Binding the strands and helices of coenzyme PQQ synthesis protein D

An exposed β-strand poses two chemical problems at once. Its backbone offers hydrogen bonds that demand a precisely aligned partner, while the side chains around it form an uneven surface where apolar patches lie beside polar groups. The site considered here, on coenzyme PQQ synthesis protein D from Calidithermus, is such a surface, with helices adjoining the strands.

The target sequence is: MMEHTLDLLRQRPTLIEHAVINEDESGAITVLNPVTGKVFVINDVGRRVLELSDGNRSLEQIIVAVCEEFAQADPDLVRRDVQDFVAGCLAAQLLQA

The starting minibinder, of 63 residues, is: SRDAFKAFLYELKDPPPGKVEKIRKMFKEILKAEDEEEKRRKLAEMQKEAHKFIKPLLKEAKQ

In silico complex, binder last:
């Protein structure tokens, strides 16, 4: 277990300004990073994580909120998956911390 | 299902370079705008352009 995992949980990720989130008729959700021009497909849980990432919540707080909103899901799995998702979004410059 | 609750991020490949540059330029203009109504209008325009660019890219990826 790496000390860096605890460091990530304390970060306060912020969605980049004016990211364009869109949902098509099939239910597919996309997010455009207007800085890089890259487009990503995400799901409902991912969208909710991005919406909660307003710079006012630690990643731990975001995970708690997501677990509460998606109470049917296993919270240990949600915790792991959201950490991986946020790490990916940071690498993609969709989130800043 | 469990997959529905697994947050995921999947990058769509090969966006058209000209459309990418158009979006990036529109974003820079939004950042420069000082008037809230002008900023809102420019943002709506960028979102329309983004939709035109994203829709076919998403359709191609689903093939």
């Amino acid at each position: 277990m790496m000390e860096h995992t605890l460091d990530l949980l304390r970060q306060r990720p912020t969605l980049i300004e004016h990211a364009v989130i869109n949902e098509d008729e099939s239910g597919a959700i996309t997010v455009l990073n207007p800085v890089t021009g890259k487009v990503f497909v995400i799901n409902d849980v991912g969208r909710r994580v991005l919406e909660l990432s307003d710079g006012n919540r630690s990643l731990e707080q975001i995970i708690v909120a997501v677990c509460e909103e998606f109470a049917q899901a296993d919270p240990d799995l949600v915790r792991r998956d959201v950490q991986d998702f946020v790490a990916g979004c940071l690498a993609a410059q969709l989130l800043q911390a | 299902s469990r997959d529905a609750f697994k947050a995921f991020l999947y990058e769509l490949k090969d966006p058209p370079p000209g459309k990418v540059e158009k979006i990036r330029k529109m974003f820079k203009e939004i950042l420069k705008a000082e008037d809230e109504e002008e900023k809102r209008r420019k943002l709506a325009e960028m979102q329309k352009e983004a939709h035109k660019f994203i829709k076919p890219l998403l359709k191609e990826a689903k093939q």

The binder's N-terminal loop lies against the target's helices, its short strand pairs with target V39 and V41, and its two helices cover the neighboring strands and loops. All structures and binding changes here are a model's predictions, and none is measured. Each variant is compared with the baseline, the best design so far, and its mutations are kept only if computed binding improves. Because mutations arrive in groups, their individual roles are inferences.

The first variant combines A7G, R24K and I54D, and computed binding goes down sharply. The model cannot place it reliably, so only the old contacts offer clues. Binder A7 rests against target V45 and F85, and binder I54 against target T30 and V39. Glycine removes a methyl group from one patch and aspartate brings a charge to the other, and either could be costly.

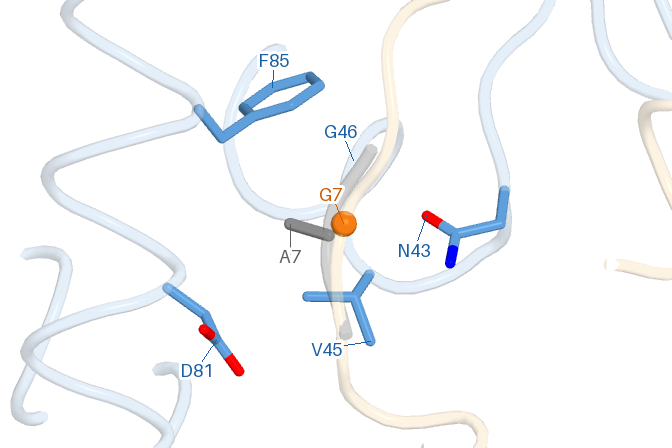
A7G beside target V45, D81 and F85, with the old side chain in gray, the new in orange and target residues in blue. These views use one predicted model apiece and draw its polar contacts as dashes; only those that persist from model to model count as bonds in the text.

With F8M, Y10F, F27Y and H51R, the design is expected to be a stronger binder. Binder Y27 keeps the ring contacts with target H18, P34 and V35 and adds a hydrogen bond to the backbone of target E17, as its new hydroxyl allows. Binder M8 still covers target V41, I42 and N43 and gains a backbone hydrogen bond to the asparagine. Binder F10 preserves the strand pairing, while R51 touches target N22 without the histidine's hydrogen bond. The added bonds plausibly outweigh that loss, and all four mutations enter the baseline.

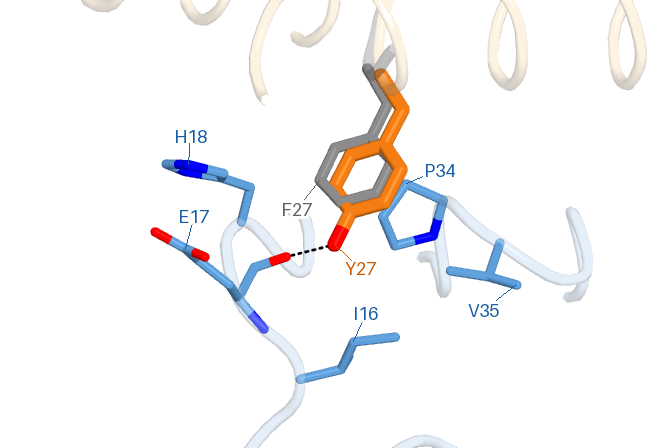
F27Y among target E17, H18, P34 and V35.

The set R2E, F5K, A7L and D35S is computed to be unfavorable. Binder E2 loses the arginine's salt bridge to target D74. The ring of binder F5 lies among target V45, F70, A73 and other largely apolar residues, whereas lysine makes only a backbone hydrogen bond to target N43. Binder L7 reaches target V82, apparently too little to compensate. Position 35 of the binder stays clear of the interface.

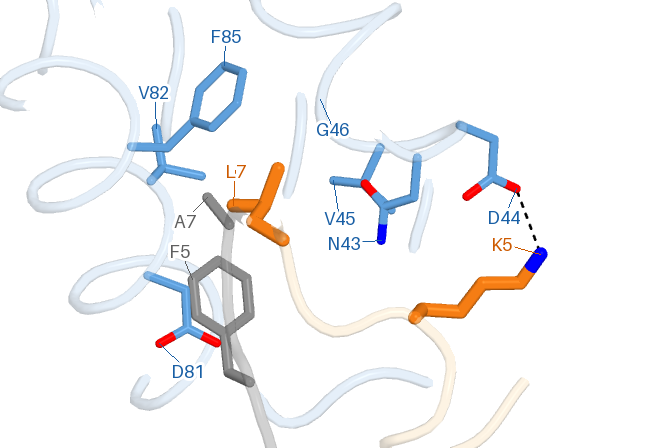
F5K and A7L near target N43, V45, D81 and F85, with the old binder laid onto the new pose.

L9N, L31T and L43K together are expected to give a much weaker binder. No dependable complex emerges. In the baseline, binder L9 sits among target F40, F85, G88 and C89, a hydrophobic pocket where an amide would probably shed water with little in return. Binder L43 meets target H18 and L31 only grazes the target, though replacing these leucines might also loosen the binder's own helices.

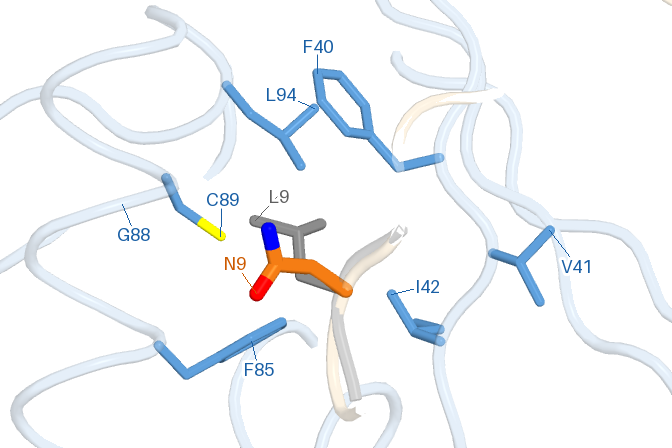
L9N among target F40, F85, G88 and C89.

Computed binding goes down with A4I, F5K and V20T. Binder I4 gains contact with target L77, and binder T20 touches target G37 as valine did. Binder K5 now forms a salt bridge with target D44 but leaves target F70 and A73, while binder K6 loses its salt bridge to target D81. An exposed ion pair, competing with water, seems a poor exchange for a sheltered aromatic ring.

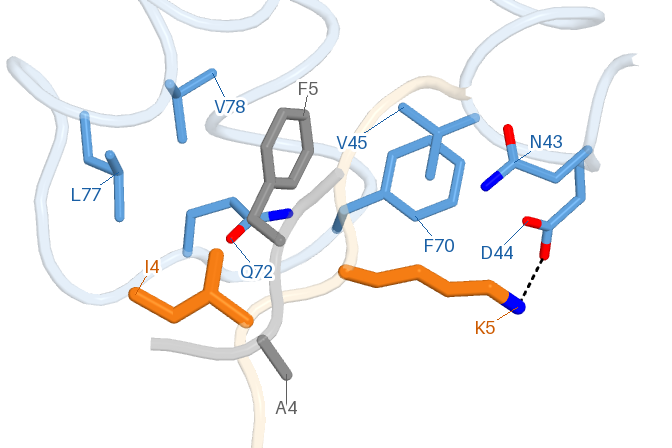
F5K and A4I near target D44, V45, F70, Q72 and L77.

The combination M46F, I54M and K62R is computed to be favorable. Binder I54 touches target T30 and V39, and the longer, unbranched methionine extends this to target V20, V31 and L32. Binder F46 retains target P34 and also reaches target V20, as does the unchanged binder A50. Binder R62 keeps the salt bridge to target D24 and the hydrogen bond to target S26. Fuller coverage of the apolar sheet face is the likely gain, and these three mutations join the baseline.

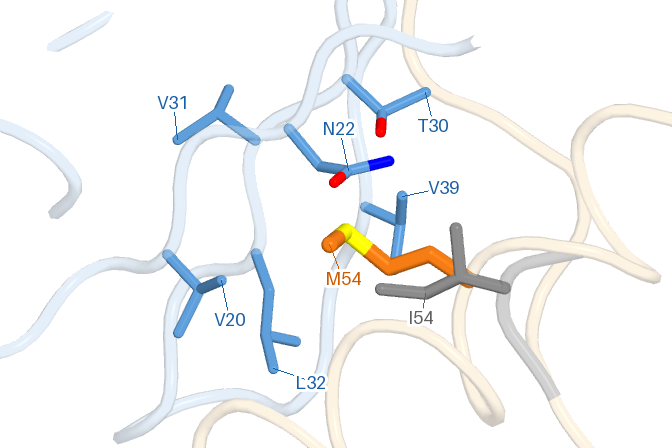
I54M over target V20, T30, V31, L32 and V39.

A variant carrying F5E, M8F and Y27F is expected to be a weaker binder. Glutamate at binder position 5 abandons target F70, Q72 and A73. The two reversions keep their side-chain contacts, but binder F8 lacks the backbone hydrogen bond to target N43, and binder F27 the bond to target E17. This supports a role for the tyrosine hydroxyl without isolating it.

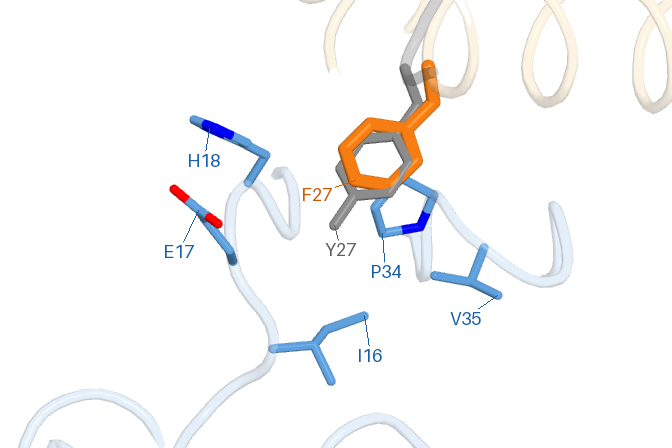
Y27F beside target E17, H18, P34 and V35.

When L9Y, F10I and D14E are introduced, computed binding goes down. The pose shifts, and binder I10 takes over the pocket formed by target F40, F85, G88 and C89, while binder Y9 moves to target V41, I42 and N43. Position 10 loses its backbone pairing with target V41, and binder E14 lacks the salt bridge to target K38. The pocket appears to prefer an aliphatic side chain even at the price of a slipped strand.

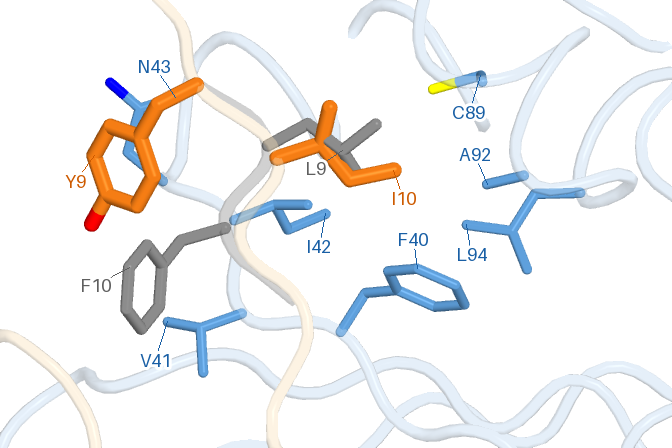
L9Y and F10I near target F40, V41, I42, N43 and C89.

A4I, A7Y and I23V are jointly computed to be unfavorable. Binder A7 fits against target V45 and F85, but tyrosine merely brushes target I42 and N43. Binder M8 moves toward target V45, and binder F5 leaves target F70 and Q72, suggesting that the loop rearranges around a ring too large for the alanine's place. Binder I4 contributes little, and V23 makes modest contact with target L32 and G37.

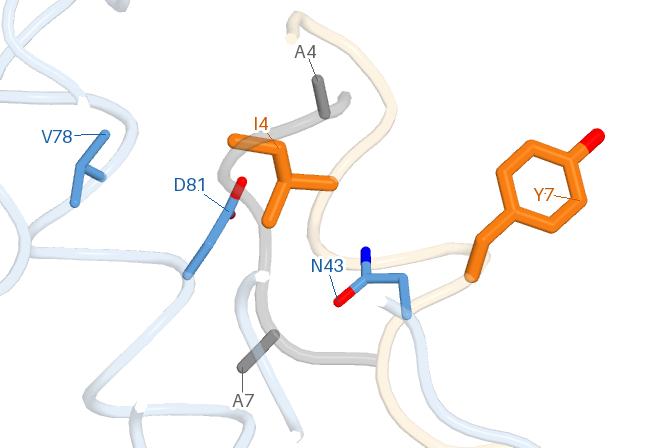
A7Y and A4I with target N43, V78 and D81, the old binder laid onto the new pose.

The mutations M8P, P15K and M54I lower computed binding. Binder P8 retains only target N43, and proline has no backbone NH to donate. Returning to isoleucine at binder position 54 gives up target V20 and V31. Binder K15 skims target K38, which loses its salt bridge to binder E11. With losses in several places, the blame cannot be apportioned.

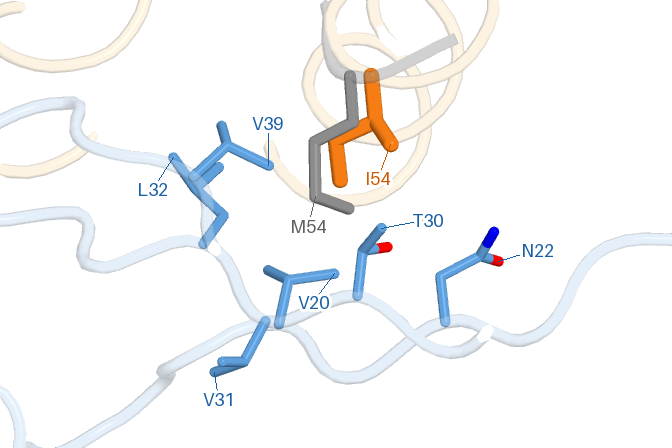
M54I over target V20, T30, V31, L32 and V39.

A weaker binder is expected from F5K, K6D and A7Y. Neither binder K5 nor D6 holds on to the target, and Y7 makes only glancing contact. Aspartate replaces a lysine that lay beside target D81, so charge repulsion may contribute. Binder M8 slides from target V41 and I42 toward V45 and F85, again suggesting a displaced loop.

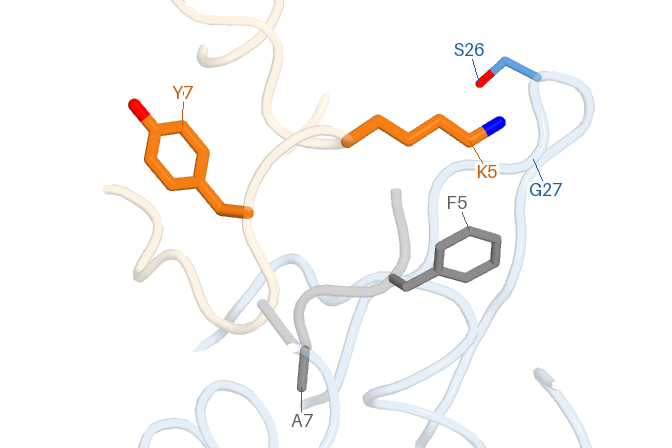
A7Y and F5K with target S26 and G27, the old binder laid onto the new pose.

R2H, Y27W and M54Y are computed to be strongly unfavorable. Binder H2 adds a hydrogen bond to target D81, and binder Y54 adds one to target N22. However, the tyrosine gives up target V20, V31 and L32, while binder W27 loses both target V35 and the bond to target E17. The bulkier, rigid rings seem to fit these surfaces less closely, and the new hydrogen bonds do not make up the difference.

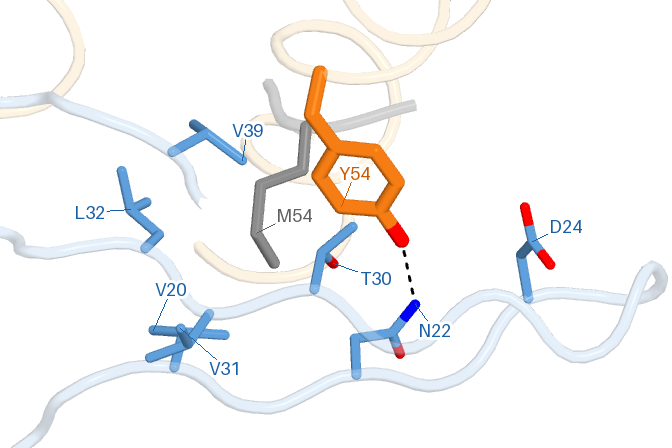
M54Y near target V20, N22, T30, L32 and V39.

With R2A, F5Y and R24Q, computed binding is essentially unchanged, and the baseline stands. Binder Y5 occupies the same place as phenylalanine, against target F70, Q72 and A73. Binder Q24 preserves the hydrogen bond to the backbone of target V35, and binder A2 lets go of target L77. Unless opposing effects cancel, a ring and a hydrogen-bond donor suffice at positions 5 and 24, and the arginine at 2 matters little.

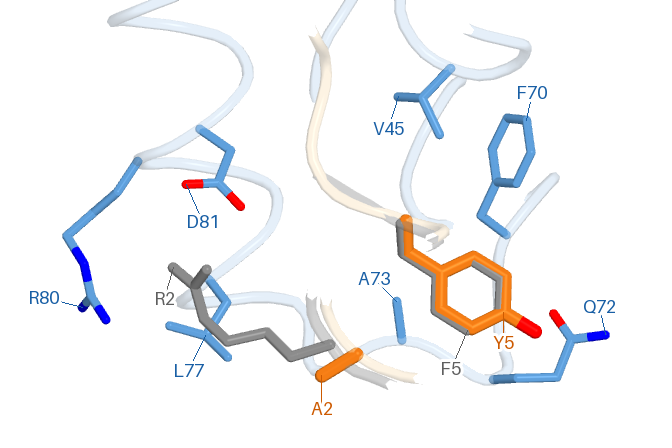
F5Y and R2A near target F70, Q72, A73 and L77.

The variant with D3E, A7G, P15K and I23V is expected to be a weaker binder. Binder G7 loses target V45 and F85, and the adjacent K6 and M8 lose target D81 and V41, respectively. Binder K15 gains target V39, while E3 and V23 hardly engage. Since glycine and larger residues both accompany lower computed binding, alanine may offer the best balance of contact and compactness at position 7.

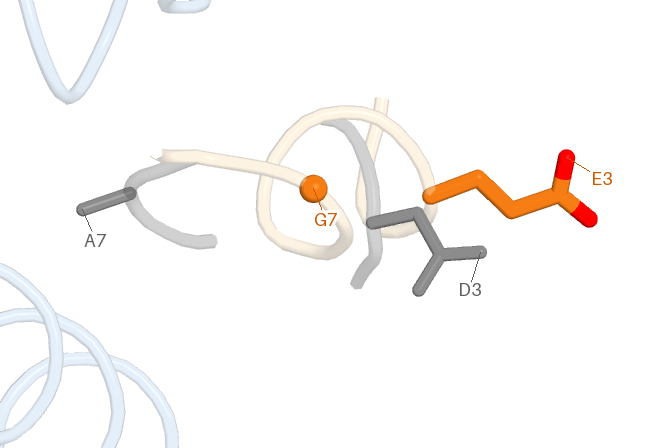
A7G and D3E, with the old binder laid onto the new pose and no target residue close enough to draw.

Computed binding falls steeply with D3A, A7Q and L57S. None of the new side chains keeps a lasting hold on the target. Binder Q7 forfeits target V45 and F85, binder F5 comes away from target F70, and the small, polar S57 no longer covers target V39. Losing apolar contact at both ends of the interface could explain the size of the drop.

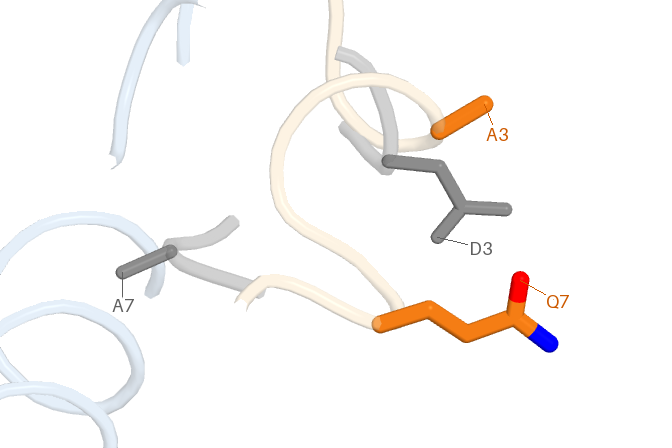
A7Q and D3A, with the old binder laid onto the new pose and no target residue within drawing distance.

Y27M, F53Y and L58S are expected to make a far weaker binder. The model settles on no trustworthy arrangement. Methionine cannot supply the ring or hydroxyl of binder Y27, and serine is much shorter than binder L58, which lies on target T30. Binder F53 faces target L32 and V39, where a hydroxyl might be unwelcome. Which change dominates is unresolved.

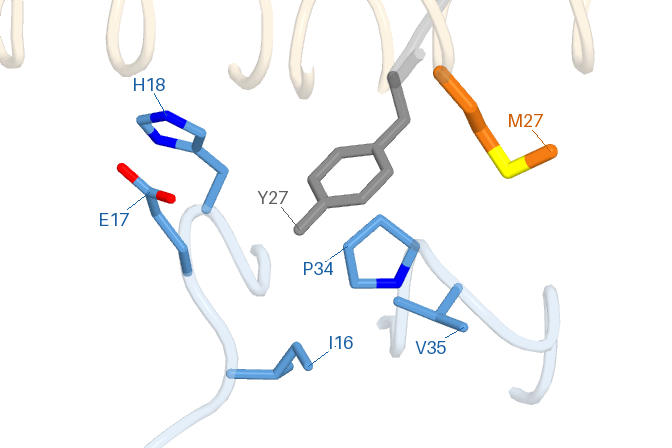
Y27M near target E17, H18, P34 and V35, with the variant laid onto the earlier design's pose.

The group R2L, K6R, E11D and M54Q is computed to be highly unfavorable. Binder R6 forms a salt bridge with target D81, but the shorter D11 loses one with target K38, and L2 leaves target L77. Binder Q54 hydrogen-bonds to target T30 and the backbone of target V20 while losing target V31. Glutamine resembles methionine in length, so the cost may lie in burying an amide on a mostly apolar face.

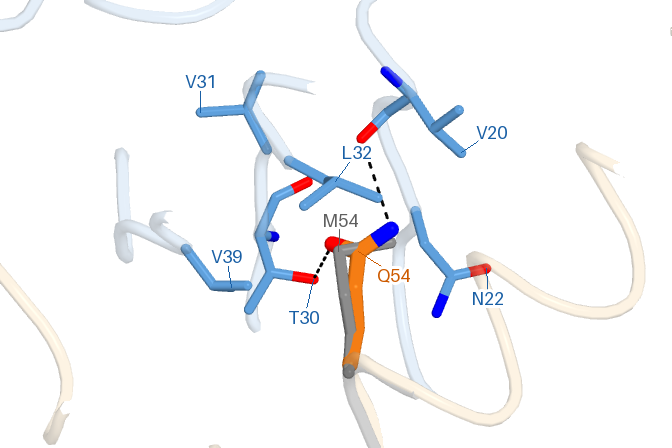
M54Q over target V20, T30, V31, L32 and V39.

For R2Y, M8Y and I23V, computed binding goes down. Binder Y8 keeps the methionine's contacts, including the backbone hydrogen bond to target N43. Binder Y2 adds target A73 and a hydrogen bond to the backbone of target V78, and binder V23 remains marginal. These contacts do not explain the decline.

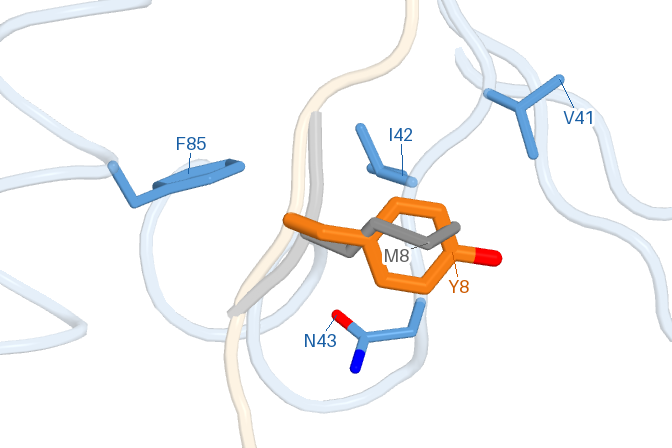
M8Y beside target V41, I42, N43 and F85.

The best design overall carries F8M, Y10F, F27Y, M46F, H51R, I54M and K62R. Its interface is modelled with confidence, and it is expected to be a much stronger binder than the starting design.

Its sequence is: SRDAFKAMLFELKDPPPGKVEKIRKMYKEILKAEDEEEKRRKLAEFQKEARKFMKPLLKEARQ

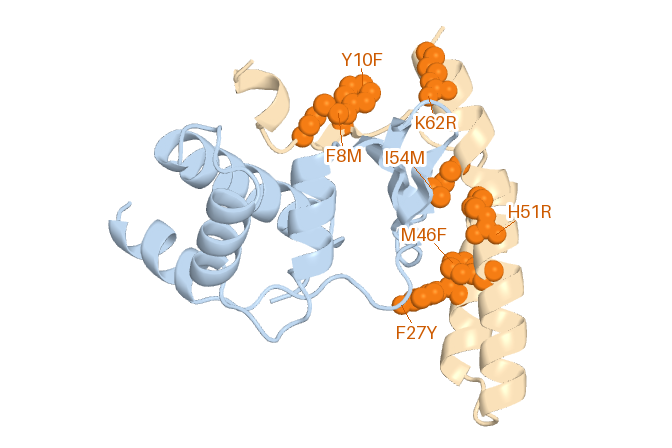
The whole final complex, with the target in pale blue, the binder in pale orange and side chains that differ from the start as orange spheres.

The predictions favor a binder whose positions 10 and 12 pair with the backbone of target V41 and V39, with leucine at 9 filling the pocket by target F40 and F85. In the preceding loop they favor phenylalanine or tyrosine at 5 against target F70, alanine at 7 against target V45, and methionine at 8 along target V41 to N43. In the binder's helices they favor tyrosine at 27, reaching the backbone of target E17, and flexible, apolar methionine at 54 across target V20, L32 and V39, flanked by hydrophobic residues at 46, 53, 57 and 58. Salt bridges from binder E11 and D14 to target K38, and from binder R62 to target D24, line the margins.

The changes to avoid, each seen only alongside other mutations, are charge at binder position 5, anything larger or smaller than alanine at 7, an amide or a large ring at 9, and polar or aromatic groups at 54. In these predictions, a new hydrogen bond or ion pair seldom repays the loss of a well-fitted apolar contact.